The target is the ribosomal silencing factor RsfS from Bacteroidota.

Target sequence: MIKKPKVADAQTLVKVINDSLLEKKGEDILILDLKKTGTSVCDYFVICTGKSETHVNTLAQYVEHNVQEVLKDKPWQKEGYENKEWILLDYVNVIVHVFQAKSRNFYRLEQLWADGEVIAI

Starting nanobody, numbered sequentially along the chain: QVQLVESGGGSVQAGGSLRLSCAASGNIDGIVEMGWFRQGPGKEREGVASIFVPPDFGYYTDSVKGRFTISQDNAKNTIYLQMNSLKPEDTAMYFCAGRGVEEDEYGEPKGVEYWGRGTQVTVSS

Backbone model:
């Protein structure tokens, strides 16, 4: 019997992402659990602010590196590496958002999803 | 004051394709995310796909990845759901939704959502 590869548990993935962002000094890290909103497409948003284009890029790349090394997982898709104002990493059940502050203040994802549950790790 | 109108539903055989459209009108300036949701017979409503506007980034529930594509036309205030390789389990009423931030009566930001009336998709085996 051929077993399918295991997808990392979403909570474990969120932990590795959060640790990666902390290690590279990501700012204002926020984890939203969206499962009980009734109107979400994914389970978690992980939201972080970087100080500059370079810092946003470093944060996102380090997340990708660590998730690959620790969990052997990669994003289904990714966006925003060209402009580095908002990089998105789509891990299916978890979407990572790495913003510059201006873009984060414009989109206001925490108010947009205020019915989500803030998770402390 | 926000109206969302879906179209493009219908009947198709398994393996077929349909393209859904959702036209938004009214006071839409505060909407920054739009999406598609569905409810099959006797089931709870579930998310299908969502798109941020901008940066034109779509994301999907696992069961439709690789088969469905969400997109937008800003000039028409319209989003689309291209549904390929349709399966009988995709049979559902498909709803368009928009999500934004508005101010409440005290001037505080509040998340709001708007819903269309739905369009039926039926996939026969």
């Amino acid at each position: 019997m051929i077993k399918k590869p295991k997808v990392a548990d979403a909570q474990t993935l969120v932990k590795v992402i959060n640790d990666s962002l902390l290690e590279k000094k990501g700012e204002d890290i926020l984890i939203l659990d969206l499962k009980k909103t009734g109107t979400s497409v994914c389970d978690y948003f992980v939201i972080c602010t970087g100080k500059s284009e370079t810092h946003v890029n470093t944060l996102a790349q380090y997340v990708e590196h660590n998730v690959q090394e620790v969990l052997k997982d990669k994003p289904w898709q990714k966006e925003g590496y060209e402009n580095k104002e908002w990089i998105l990493l789509d891990y299916v059940n978890v979407i990572v958002h790495v913003f510059q502050a201006k873009s984060r203040n414009f989109y206001r994802l925490e108010q947009l999803w205020a019915d989500g549950e803030v998770i402390a790790i | 004051q926000v109206q969302l109108v879906e179209s493009g539903g219908g009947s198709v055989q398994a393996g077929g394709s349909l393209r859904l459209s959702c036209a938004a009108s009214g006071n839409i300036d505060g909407i920054v995310e739009m999406g598609w949701f569905r409810q099959g017979p006797g089931k709870e409503r579930e998310g299908v796909a969502s798109i941020f506007v901008p940066p034109d980034f779509g994301y999907y529930t696992d069961s439709v990845k690789g088969r469905f594509t969400i997109s937008q036309d800003n000039a028409k205030n319209t989003i689309y759901l291209q549904m390929n390789s349709l399966k009988p389990e995709d049979t559902a009423m498909y709803f368009c939704a928009g999500r934004g931030v508005e101010e409440d009566e005290y001037g505080e930001p509040k998340g709001v959502e708007y819903w269309g009336r739905g369009t039926q998709v039926t996939v026969s085996s």

All structures and binding outcomes here are computed predictions, untested by experiment.

## Candidate 1: F57M, R99T

The starting nanobody is the first template. Its Phe57, in CDR2, rests against target Gln77, Glu79 and Leu88. Its Arg99, in CDR3, hydrogen-bonds to target Thr39 and the Leu112 backbone, lies against Leu112 and Trp113, and forms a salt bridge with Asp115.

When F57M and R99T are introduced, predicted binding declines sharply. The binder docks differently: Met57 keeps the old partners, but Thr99 retains only target Thr39 and now meets Leu34 and Ser40. Threonine is probably too short to replace arginine, although neither substitution is isolated.

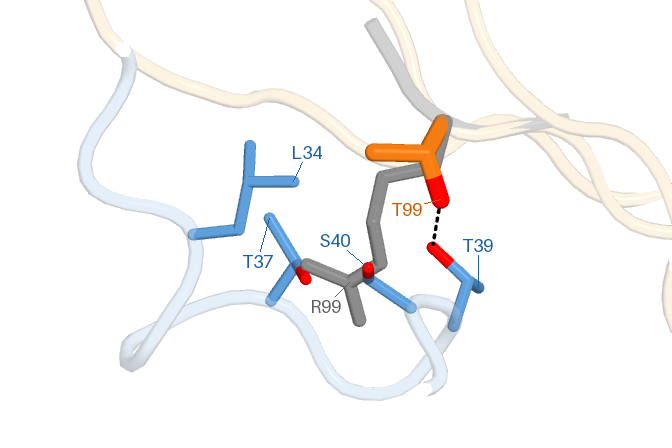
R99T near target Leu34, Thr39 and Ser40, with the old binder laid onto the new pose (old side chain gray, new orange, target blue). Here and below, any dashes link polar atoms that lie close in one sampled model; the description keeps to bonds found in a majority of the models.

## Candidate 2: F57L, G58H

This candidate replaces binder Phe57 and neighboring Gly58, whose backbone hydrogen-bonds to target Gln77. With both substitutions, the binder is predicted to bind far more loosely. It cannot be placed reliably, so contacts offer no explanation.

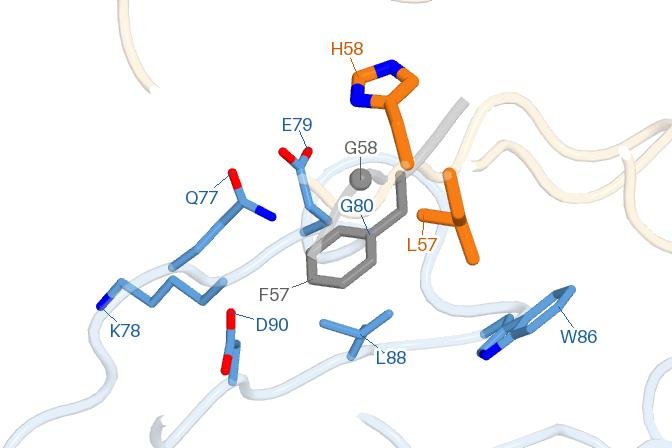
F57L and G58H near target Gln77, Glu79 and Leu88.

## Candidate 3: E33D, P54L, R99N

Binder Arg99 changes along with Glu33 in CDR1, which touches and hydrogen-bonds to target Trp113, and Pro54 in CDR2, whose backbone bonds to target Tyr107. Once all three substitutions are in the sequence, expected affinity is much lower. No dependable complex emerges. Shortening two side chains that reach target Trp113 may contribute.

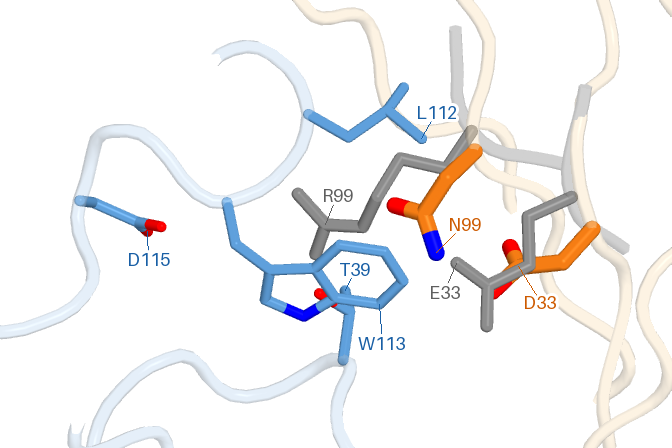
R99N and E33D near target Thr39, Trp113 and Asp115.

## Candidate 4: F57Y

F57Y adds a hydroxyl to the binder ring lying against target Gln77, Glu79 and Leu88. When it is introduced, predicted binding holds about steady, and the template keeps phenylalanine. Tyr57 trades packing with target Gln77 for Trp86 and hydrogen-bonds to Asn83 and the Trp86 backbone. The site seems to accept either ring, with the new bonds perhaps only repaying the cost of removing water from the hydroxyl.

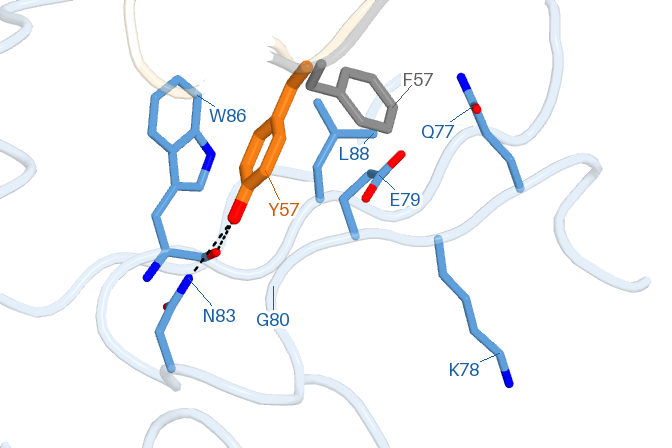
F57Y near target Glu79, Asn83, Trp86 and Leu88.

## Candidate 5: R99L

R99L removes the charged group that links the binder to target Thr39, Leu112 and Asp115. The variant is predicted to bind far more loosely. Its placement is uncertain, but since leucine's side chain forms neither hydrogen bonds nor salt bridges, hydrophobic bulk alone appears insufficient here.

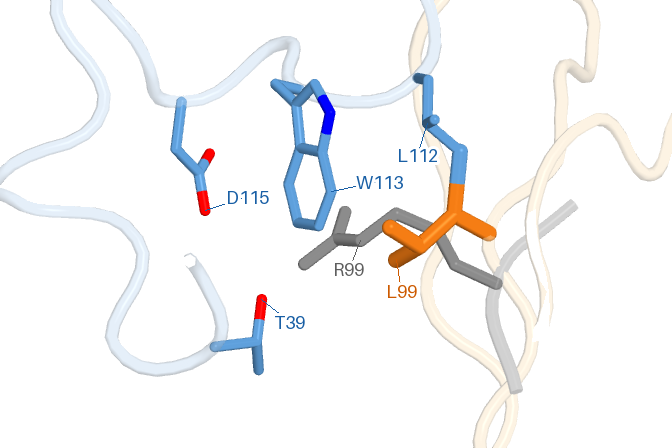
R99L near target Thr39, Leu112, Trp113 and Asp115.

## Candidate 6: P55L, F57R, V101H

Besides binder Phe57, this candidate replaces Pro55 in CDR2, which touches target Trp86, and Val101 in CDR3, which touches target Arg108, Gln111 and Leu112. With these substitutions in place, expected affinity is much lower. No reliable docking results. Polar groups at two packing positions may be responsible, but the effects cannot be separated.

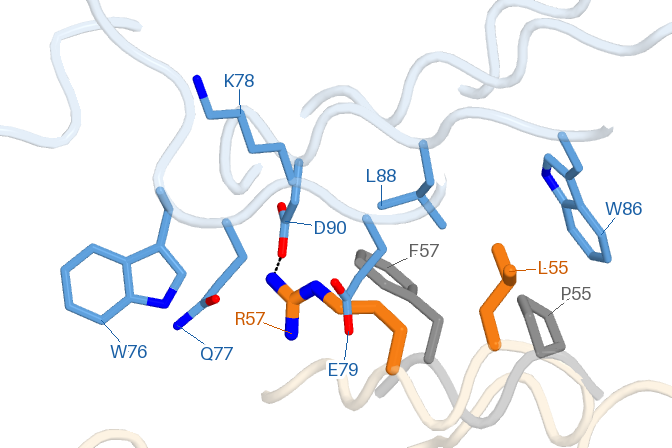
F57R and P55L near target Glu79, Trp86 and Leu88.

## Candidate 7: P54A, R99K, E113S

In the template, Pro54 bonds to target Tyr107 and Arg99 pairs with target Asp115. The binder's Glu113, in CDR3, sits close to that same aspartate. When the three substitutions are introduced, predicted binding improves, and this candidate becomes the template.

Ala54 rests against target Tyr107. Lys99 keeps the bond to target Thr39 and the packing with Leu112 and Trp113, though not the salt bridge, while Ser113 grazes target Thr39. In the framework, binder Arg45 gains a bond to the target Gly38 backbone, and binder Lys65 loses its salt bridge to target Asp90. Relief of repulsion between like charges plausibly helps, although E113S is not tested alone.

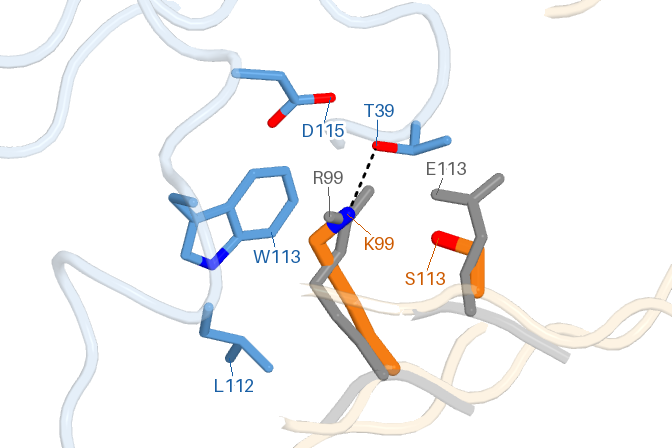
R99K and E113S near target Thr39, Trp113 and Asp115.

## Candidate 8: P55F, V101T

Binder Pro55, against target Trp86, becomes aromatic, while binder Val101, against target Arg108, Gln111 and Leu112, becomes polar. The variant is predicted to bind more loosely. Phe55 additionally reaches target Glu79 and Leu88, but Thr101 only brushes target Gln111 and Leu112. Weaker packing at 101 or excess bulk at 55 could explain the loss.

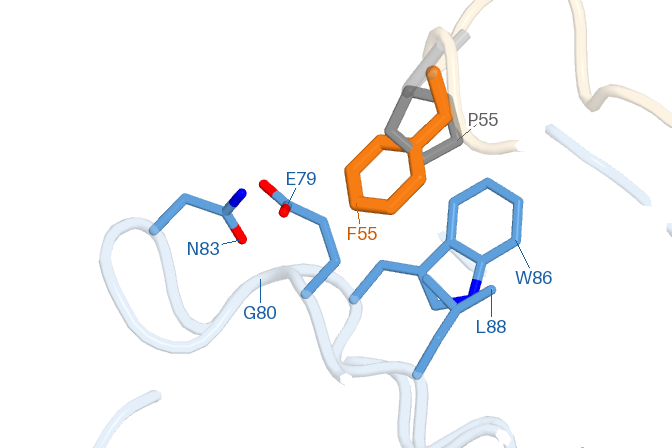
P55F near target Glu79, Trp86 and Leu88.

## Candidate 9: P55W

Binder Pro55, beside target Trp86, now changes alone. Once P55W is in the sequence, expected affinity is lower. Trp55 touches target Trp86 and Leu88, and binder Glu33 gains contact with target Leu112, while binder Arg45 loses its hydrogen bond. The contacts give no clear cause, though a large ring may fit this site poorly.

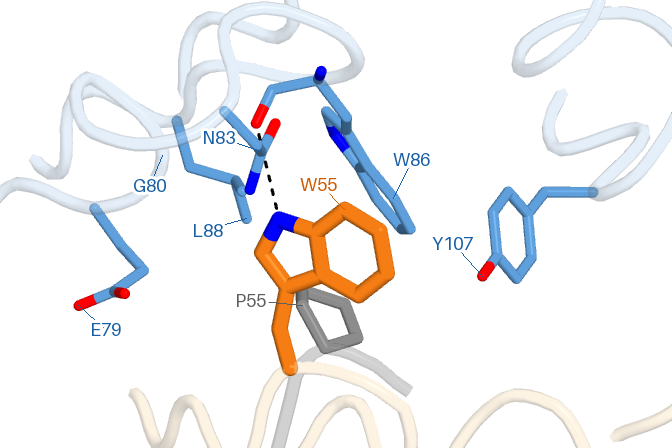
P55W near target Trp86, Leu88 and Tyr107.

## Candidate 10: A54P

A54P restores proline where binder Ala54 meets target Tyr107. When it is introduced into the template, predicted binding declines. Pro54 touches the same tyrosine, so contacts do not explain the difference, but the reversal suggests that alanine contributes to candidate 7's gain.

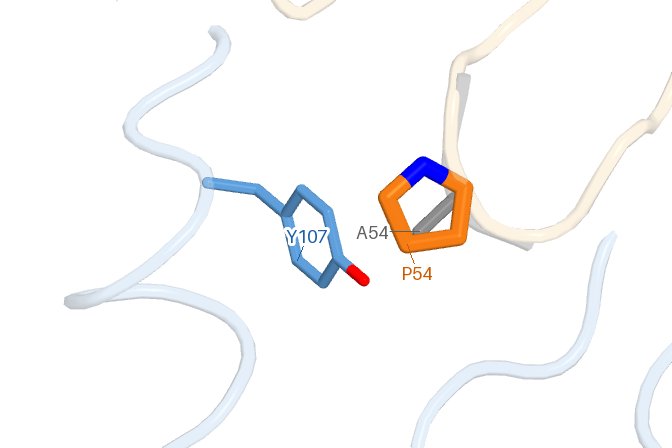
A54P beside target Tyr107.

## Candidate 11: V101L

V101L lengthens the binder side chain facing target Arg108, Gln111 and Leu112. The variant is predicted to bind more tightly and becomes the template. Leu101 keeps the same partners, while binder Arg45 loses its bond to target Gly38. Leucine probably fills the space against this largely helical stretch better than valine.

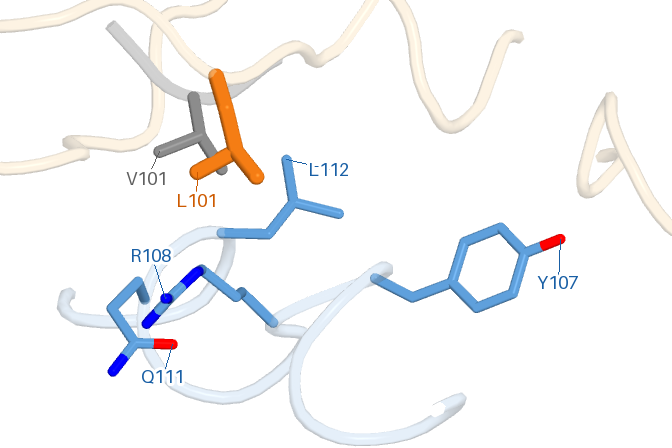
V101L near target Arg108, Gln111 and Leu112.

## Candidate 12: P55I, G111S

Binder Pro55 touches target Trp86, and binder Gly111, in CDR3, shares a backbone hydrogen bond with target Gln111. Once both substitutions are in the sequence, expected affinity is higher, and both pass into the template.

Ile55 spans target Trp86 and Leu88. Ser111 lies against target Leu112 and bonds to its backbone, and binder Glu33 also reaches that leucine. The gain may come from moderate hydrophobic bulk at 55, the serine's contacts, or both.

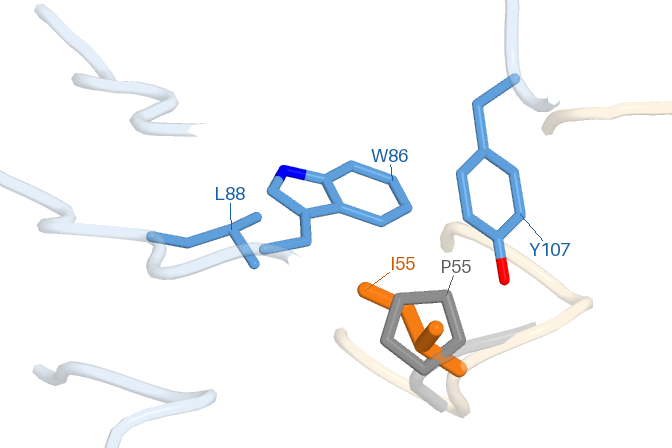
P55I near target Trp86, Leu88 and Tyr107.

## Candidate 13: L101Q, S111L

Binder Leu101 covers target Arg108, Gln111 and Leu112, and binder Ser111 bonds to the backbone of that leucine. When L101Q and S111L are introduced, predicted binding declines. Gln101 makes only glancing contact, and Leu111 touches target Leu112 without the hydrogen bond. Exchanging polar and nonpolar character seems to suit at least one site poorly.

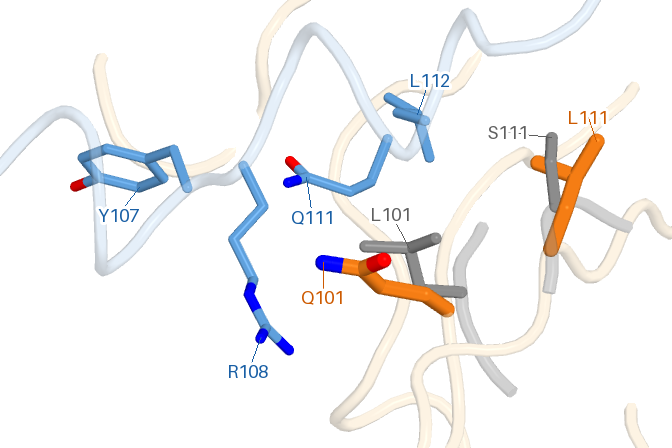
L101Q and S111L near target Arg108, Gln111 and Leu112.

## Candidate 14: F52M, F57L, S113W

Binder Phe52, in CDR2, nestles among target Phe45, Trp86, Leu88, His97 and Leu109. Binder Phe57 covers target Gln77, Glu79 and Leu88, and binder Ser113 skims target Thr39. With all three replaced, the binder is predicted to bind far more loosely.

The binder shifts. Met52 retains only target Trp86 and His97, and Leu57 loses target Gln77, although the new tryptophan meets target Thr39 and Trp113. Losing both rings from the target's strands is a likely cause.

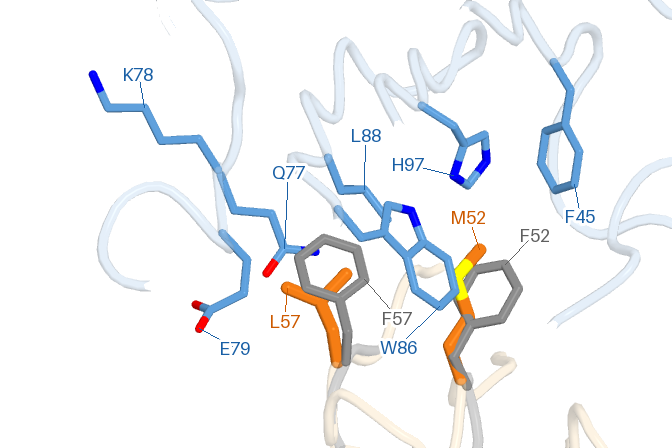
F52M and F57L near target Phe45, Trp86, Leu88 and His97.

## Candidate 15: A54P

Binder Ala54, against target Tyr107, again becomes proline, now in a template carrying Ile55, Leu101 and Ser111. Once A54P is in this sequence, expected affinity is essentially unchanged, and the template keeps alanine. Pro54 still touches the tyrosine. Alanine's earlier advantage apparently depends on the surrounding sequence.

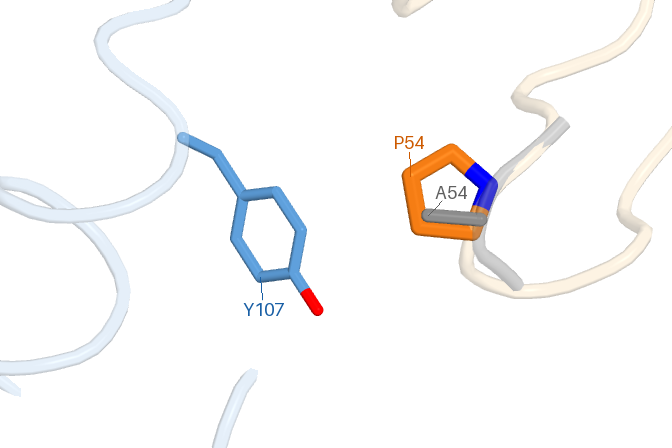
A54P next to target Tyr107.

## Candidate 16: V53I, S113A

Binder Val53, in CDR2, has no consistent target contact, and binder Ser113 scarcely reaches target Thr39. When V53I and S113A are introduced, predicted binding holds about steady, and the template stays. The new residues are just as peripheral, which suggests that the serine hydroxyl matters little.

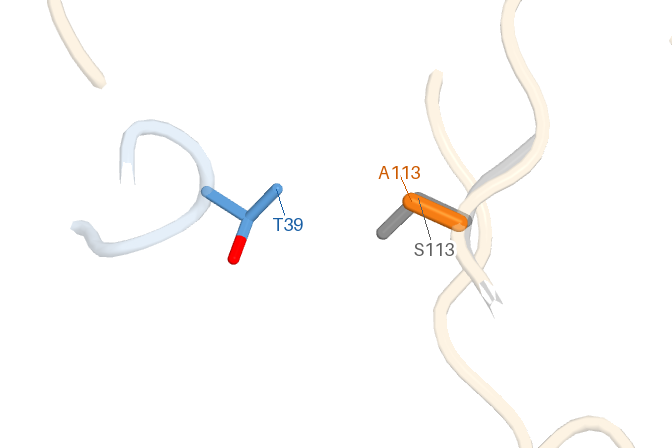
S113A beside target Thr39.

## Candidate 17: F57L

Binder Phe57, against target Gln77, Glu79 and Leu88, becomes leucine with no accompanying substitution. The variant is predicted to bind far more loosely. Leu57 loses target Gln77, and binder Ile55 loses target Leu88. Since tyrosine also gives up Gln77 without penalty, the important feature is probably the broad aromatic ring. Its absence may also contribute to the outcomes of candidates 1, 2, 6 and 14.

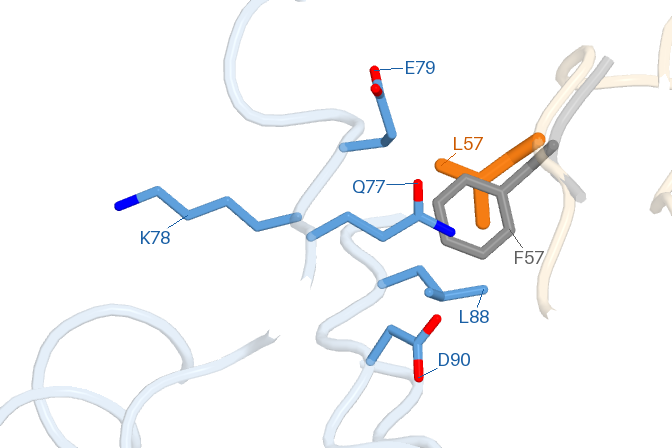
F57L near target Gln77, Glu79 and Leu88.

## What the target favors

The best design is candidate 12, carrying P54A, P55I, R99K, V101L, G111S and E113S. Its interface is confidently modelled, and its predicted binding is far better than that of the starting nanobody.

Final sequence: QVQLVESGGGSVQAGGSLRLSCAASGNIDGIVEMGWFRQGPGKEREGVASIFVAIDFGYYTDSVKGRFTISQDNAKNTIYLQMNSLKPEDTAMYFCAGKGLEEDEYGEPKSVSYWGRGTQVTVSS

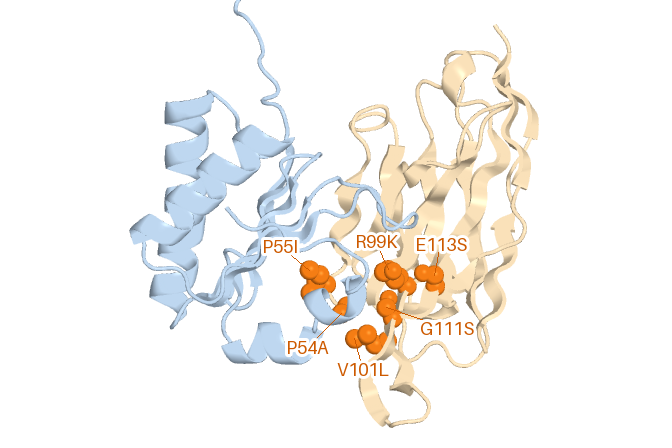
The final complex, with the target pale blue, the binder pale orange and the substituted side chains as orange spheres.

The predictions favor aromatic CDR2 residues against the target's strands. Binder Phe52 occupies the patch around target Phe45 and Trp86, binder Tyr59 covers target Val41, Cys42, Phe45 and Ile95, and position 57 takes phenylalanine or tyrosine. Beside them, isoleucine suits position 55, and alanine matches or betters proline at 54.

Around target Leu112 and Trp113, they favor a long, positive side chain at binder position 99 and leucine at 101, with binder Glu33 and Ser111 supplying hydrogen bonds. In the final model, Lys99 both bonds to target Thr39 and forms a salt bridge with target Asp115. Small, neutral serine or alanine suits binder position 113.

The predictions argue against losing the ring at binder position 57, placing a large ring at 55, or using a shorter, uncharged residue at 99. Less firmly, because the evidence comes from combined substitutions, they disfavor a polar residue at 101 and a negative charge near target Asp115.